A minibinder against an actinomycete HNH endonuclease

An aspartate stands out on one helix of this HNH endonuclease from Actinomycetes, its negative charge set beside a hydrophobic stretch of tyrosine, isoleucine and leucine. A 71-residue minibinder is modelled against this mixed surface. All structures and changes in binding described here are computed, and none is confirmed by measurement.

Target sequence: MNKRFCCESCQVCFNQELRRARKRGLPSQRINRAEVFARDNYTCHICLKSIEDKPVVDHLIPLALKDSPGHVWENVAAAHAYCNGSKGARVRPEDYDLYIRLSLGGSVCA

Starting binder: PPPPPPSLSLPTFRIYIARYLRAERRRRRRGGGGGSSRRSRRVRRILEELARALKENGEYELLEEVEEVLA

Computed backbone of the complex, before any changes:
């Protein structure tokens, strides 16, 4: 029985976002999913509650938006899959706040 | 090890900082300055941290803009 999402490492699926950023001509970095989750102490940046199961990495400013910062450390944060899906391609004021905080070496939880 | 933070001189970062400062200037002109909301306090803390980092990195032009908003 094969699951349709989240391969054995999930990092392989996440690496596709790096290629997406490159195709759009956006800045891109090799990012390790586990390091993002550890930085964020497994806290969803959208609802600010703990992620107990199967966290995903969300782009604060989606790659589809013009002038997105790209697939970079300061533009990614931990999220629940359902929160990420609900947010979609929107950008909230809190997402800009967090982008700046991450650019300065901060984290989701202040 | 985690990737290093980006350079504060990166064009993408500067674009978003400029937008952030512009929005805050507009709020201050409308609101008259006495922001006591949780978001207003968070924005001030972010700008204070940003000012310190800009000073340490010699980004004095942007630092002046940030300090003007904080004043």
């Amino acid at each position: 029985m094969n699951k349709r999402f989240c391969c054995e490492s999930c990092q392989v699926c996440f690496n596709q976002e790096l290629r997406r950023a490159r195709k759009r001509g956006l800045p891109s970095q090799r990012i390790n999913r586990a390091e993002v989750f550890a930085r964020d102490n497994y806290t969803c940046h959208i609802c600010l509650k703990s992620i107990e199961d199967k966290p995903v990495v969300d782009h604060l400013i989606p790659l589809a938006l013009k002038d997105s910062p790209g697939h970079v450390w300061e533009n990614v944060a931990a999220a629940h899959a359902y929160c990420n899906g609900s947010k979609g391609a929107r950008v909230r004021p809190e997402d800009y706040d967090l982008y700046i905080r991450l650019s300065l070496g901060g984290s989701v939880c202040a | 090890p985690p990737p290093p933070p980006p350079s504060l001189s990166l064009p993408t970062f500067r674009i978003y900082i400029a937008r952030y400062l512009r929005a805050e200037r507009r709020r201050r002109r409308r609101g008259g300055g006495g922001g006591s909301s949780r978001r207003s306090r968070r924005v001030r803390r972010i700008l204070e941290e940003l000012a310190r980092a800009l000073k340490e990195n010699g980004e004095y032009e942007l630092l002046e803009e940030v300090e003007e908003v904080l004043a």

The binder initially engages through a proline-rich loop and two helices. The loop lies against target Trp73, Glu74 and Ser103. From the first helix, Tyr20 hydrogen-bonds to the target's aspartate, Asp97. From the second, Arg39 forms a salt bridge with Asp97, while Ile46 and Leu50 cover target Ile100 and Leu104. Each design is made from, and compared with, the best so far, called the incumbent.

1. When leucine replaces Phe13, isoleucine replaces Tyr16 and glutamate replaces Arg19 in the first helix, predicted binding is greatly improved. Position 13 moves from target Ser103 to Tyr99. Position 16 gives up target Ile61, Asp67 and Pro69, keeps Tyr96 and Tyr99, and gains Ile100, while position 19 loses its salt bridge to Asp67. Smaller aliphatic side chains may seat better against the target helix, although no substitution can be credited alone. All three are carried forward in the new incumbent.

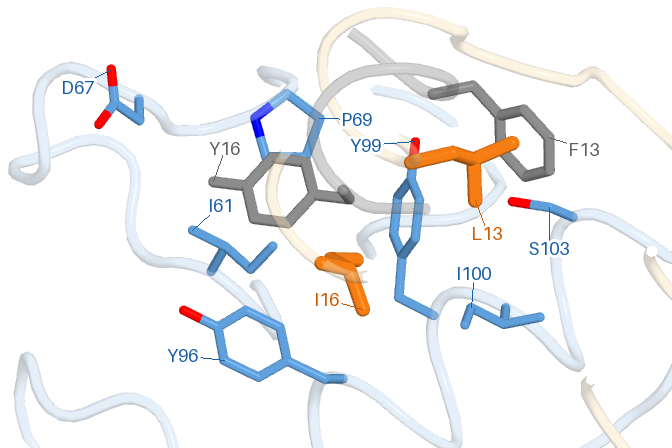
Isoleucine in place of Tyr16 and leucine in place of Phe13 near target Tyr96, Tyr99, Ile100 and Ser103, with old side chains gray, new ones orange and target residues blue. The close-ups each come from a single predicted structure, whose polar contacts are dashed; the description keeps to bonds found in a majority of the models.

2. With proline in place of Glu19, asparagine in place of Arg39 and phenylalanine in place of Leu50, predicted affinity moves sharply downward. No reliable pose emerges. In the incumbent, Arg39 pairs with target Asp97 and hydrogen-bonds to the Pro93 backbone, and Leu50 rests on target Ile100 and Leu104. Lost charge, added bulk or a proline within the first helix could each be responsible.

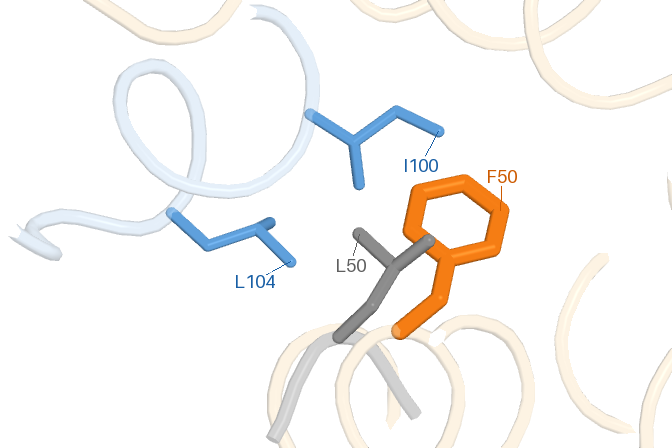
Phenylalanine in place of Leu50, with target Ile100 and Leu104.

3. Consider isoleucine in place of Leu50, alone. It is predicted to hurt binding severely, and the binder's placement becomes uncertain. Since size and hydrophobicity are conserved, the fit against target Ile100 and Leu104 may depend on where the side chain branches.

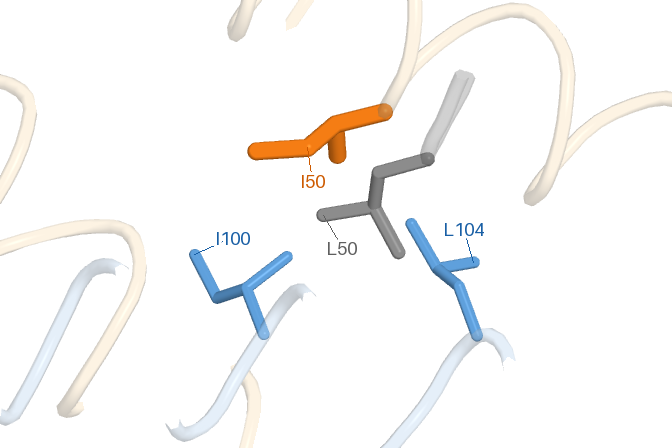
Isoleucine in place of Leu50, laid onto the incumbent's pose beside target Ile100 and Leu104.

4. In the design with methionine in place of Ile16, phenylalanine in place of Tyr20 and aspartate in place of Glu49, modelled recognition is far poorer than in the incumbent. No dependable structure results. Phenylalanine lacks the hydroxyl that Tyr20 offers target Asp97, a plausible cost, but altered packing at position 16 or the shorter acid near target Leu104 may contribute.

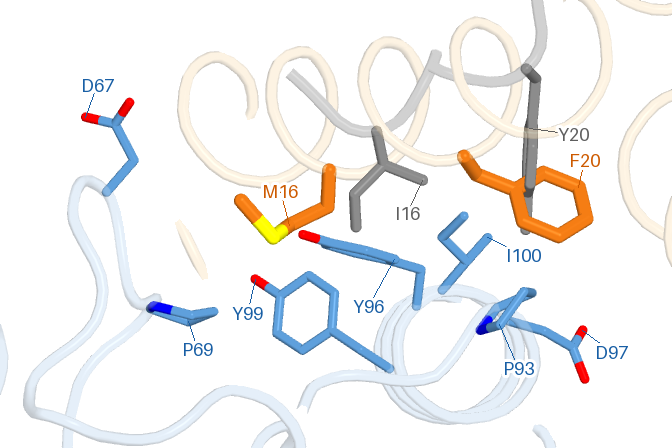
Methionine in place of Ile16 and phenylalanine in place of Tyr20, with target Tyr96, Asp97, Tyr99 and Ile100.

5. Per the model, lysine in place of Pro5, glycine in place of Ser7 and leucine in place of Arg39 strongly impair recognition. The complex is poorly defined. Pro5 has no lasting contact to lose, but glycine cannot reproduce a serine side-chain hydrogen bond to target Glu74, and leucine cannot pair with target Asp97. The loop may also become more flexible.

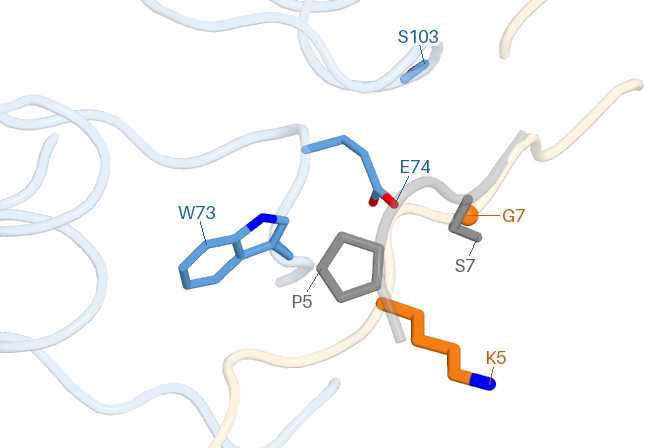
Glycine in place of Ser7 and lysine in place of Pro5, with target Trp73, Glu74 and Ser103.

6. The computed outcome of serine in place of Ala53 is a much less stable complex, without a settled pose. This second-helix alanine only grazes target Leu104, so contacts do not explain the size of the loss. Serine's lower helix propensity is one possibility.

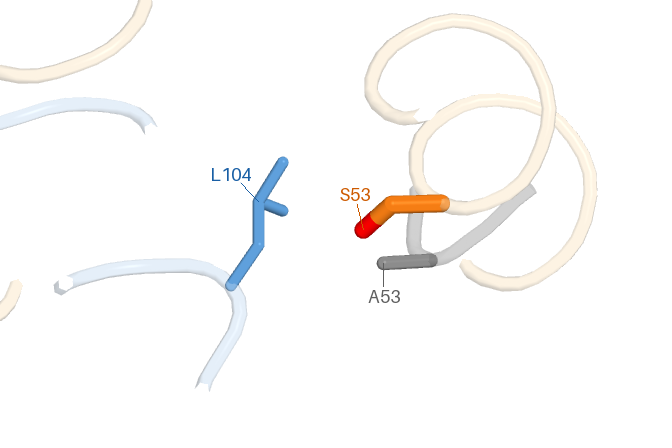
Serine in place of Ala53, with target Leu104.

7. When histidine is introduced in place of Leu50, predicted binding is greatly weakened. The new contacts cannot be assigned, but a polar ring is presumably a poor substitute for leucine against target Ile100 and Leu104.

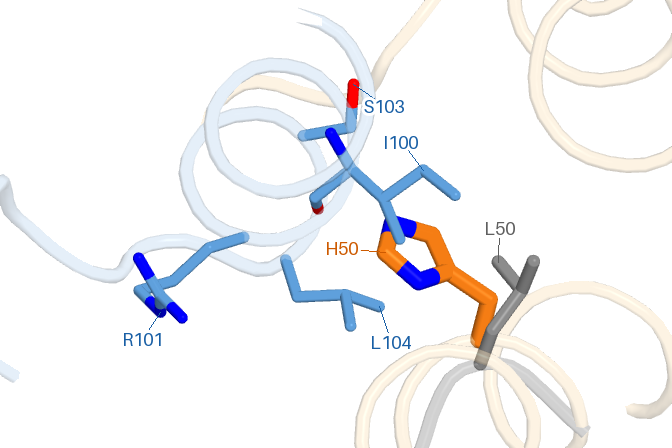
Histidine in place of Leu50, laid onto the incumbent's pose near target Ile100, Arg101, Ser103 and Leu104.

8. With phenylalanine in place of Glu19, isoleucine in place of Tyr20 and lysine in place of Arg39, expected affinity falls steeply, leaving no trustworthy pose. Glu19 merely brushes target Tyr96, whereas Tyr20 and Arg39 both hold target Asp97. Isoleucine has no hydroxyl, and lysine keeps arginine's charge without its hydrogen-bonding geometry, so disruption around the aspartate is a reasonable inference.

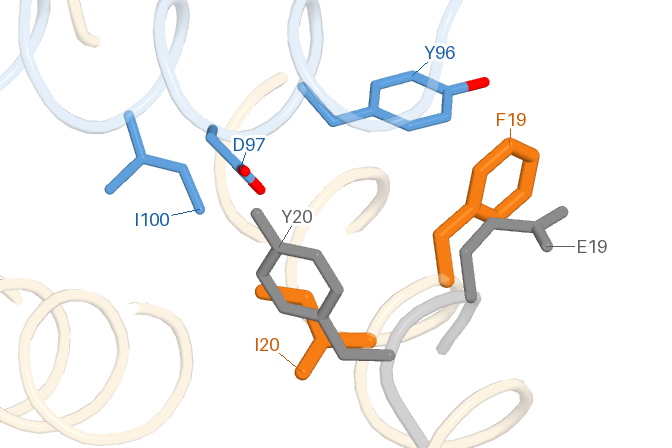
Phenylalanine in place of Glu19 and isoleucine in place of Tyr20, laid onto the incumbent's pose by target Tyr96, Asp97 and Ile100.

9. Consider lysine in place of Leu50. It is predicted to hurt binding badly, and no clear docking arrangement appears. Lysine would bring a charge to target Ile100 and Leu104. Since isoleucine also fares poorly here, the position seems to call for leucine's shape as well as its hydrophobicity.

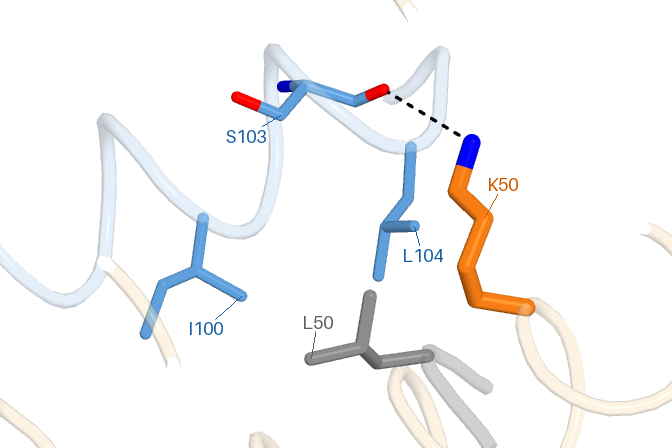
Lysine in place of Leu50, with target Ile100, Ser103 and Leu104.

10. In the design with valine in place of Ile16, computed recognition is far poorer and the pose is unresolved. Isoleucine sits against target Tyr96, Tyr99 and Ile100. Valine, one carbon smaller, may leave that space underfilled.

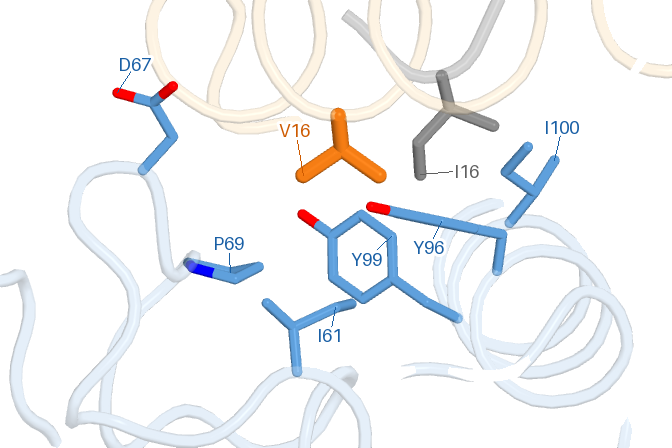
Valine in place of Ile16, with target Pro69, Tyr96, Tyr99 and Ile100.

11. Per the model, threonine in place of Pro3 impairs recognition. The loop proline makes no steady contact in the incumbent. Threonine reaches target Trp73, but binder Leu13 leaves target Tyr99, suggesting that a contact gained in the loop can cost packing elsewhere.

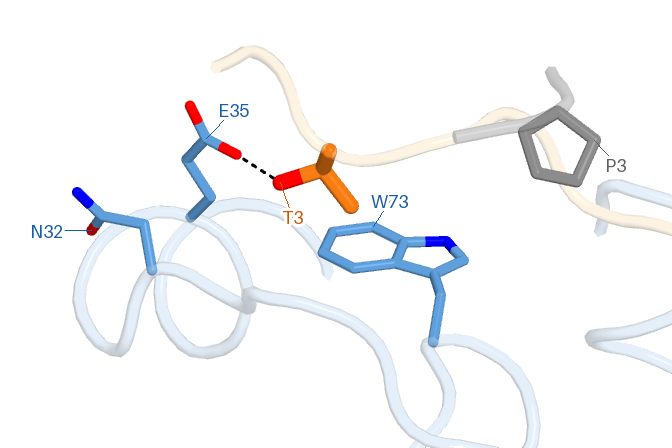
Threonine in place of Pro3 near target Asn32, Glu35 and Trp73, with the incumbent laid onto the new pose.

12. The predicted outcome of methionine in place of Pro6, asparagine in place of Val43 and arginine in place of Ile46 is strong destabilization. Position 6 loses target Ser103, Leu104 and Gly105, and position 43 its marginal touch on Asp97. Arg46 gains a salt bridge to Asp97 but releases target Ile100. The added ion pair apparently cannot repay the lost packing.

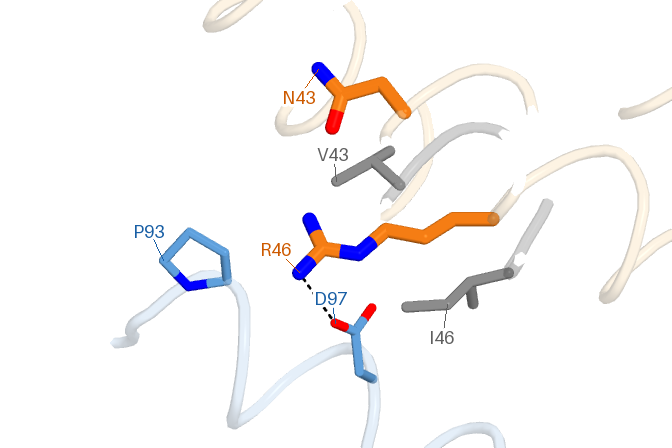
Arginine in place of Ile46 and asparagine in place of Val43 near target Pro93 and Asp97, with the incumbent laid onto the new pose.

13. When glutamate is introduced in place of Ser9, modelled binding is much weakened. The loop serine only skims target Tyr99, and glutamate finds no stable partner. The effect may be indirect: binder Pro6 and Leu8 leave target Ser103, which Leu13 now meets, and binder Thr12 leaves target Tyr99.

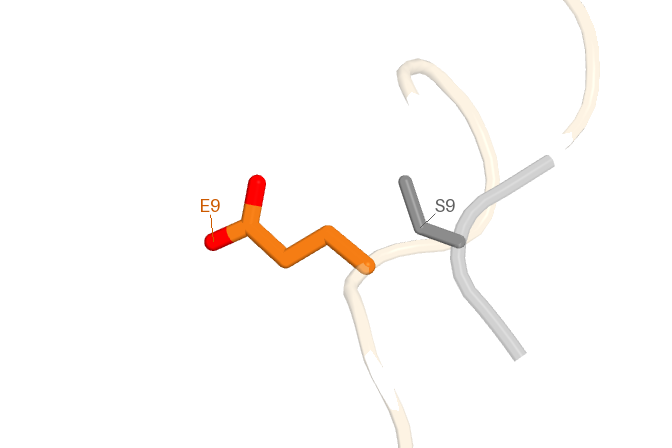
Glutamate in place of Ser9, with the incumbent laid onto the new pose and no target residue near enough to draw.

14. With tyrosine in place of Thr12, predicted affinity drops sharply, and the binder cannot be placed with confidence. This first-helix threonine lies against target Pro69 and Tyr99, where there may be no room for an aromatic ring.

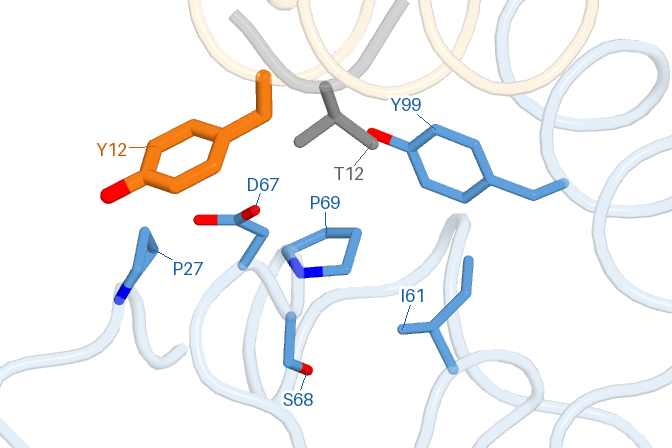
Tyrosine in place of Thr12, with target Asp67, Ser68, Pro69 and Tyr99.

15. Consider leucine in place of Ile46. It is predicted to help binding. Leucine retains target Asp97 and Ile100 and adds Arg101, perhaps because branching farther from the backbone extends its reach. Elsewhere, binder Pro2 gains target Trp73 and Leu13 gains Ser103, while some contacts lapse, including that of binder Leu8 with Ser103. This design becomes the incumbent.

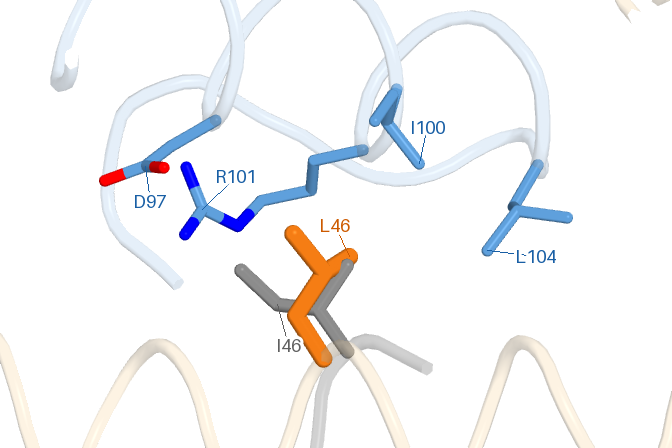
Leucine in place of Ile46, with target Asp97, Ile100, Arg101 and Leu104.

16. In the design with glutamine in place of Glu49, computed recognition is far poorer than in the incumbent. Both side chains scarcely reach target Leu104, so local contacts offer no explanation. The pose shifts, however, drawing binder Pro2 and Pro3 off target Trp73 and Pro6 off target Ser103.

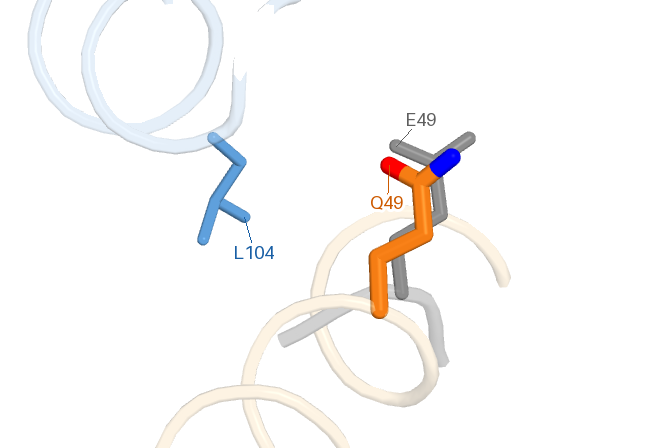
Glutamine in place of Glu49, with target Leu104.

Design 15 is the best overall, carrying Leu13, Ile16, Glu19 and Leu46. Its interface is confidently modelled, and its predicted binding is far better than that of the starting design.

Final sequence: PPPPPPSLSLPTLRIIIAEYLRAERRRRRRGGGGGSSRRSRRVRRLLEELARALKENGEYELLEEVEEVLA

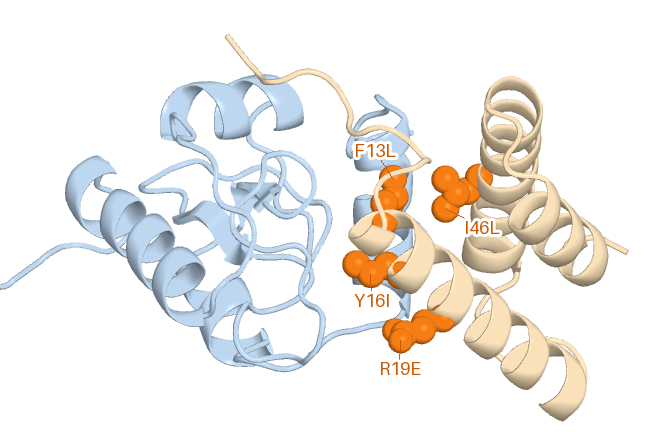
The final complex, with the target pale blue, the binder pale orange and side chains that differ from the start as orange spheres.

For this target, the predictions favor closely fitted aliphatic side chains along the helix from Tyr96 to Leu104. Binder Leu13 and Ile16 meet target Tyr99, Leu46 covers Ile100 and Arg101, and Leu50 rests on Leu104. They also favor keeping binder Tyr20 and Arg39 as polar partners for target Asp97, although neither is tested alone, and a proline-rich loop near target Trp73 and Ser103. They disfavor polar, charged or β-branched replacements at binder position 50, a smaller side chain at 16 and an aromatic ring at 12. Even peripheral Ser9, Glu49 and Ala53 are best retained, since a slight contact is no assurance that a substitution is harmless.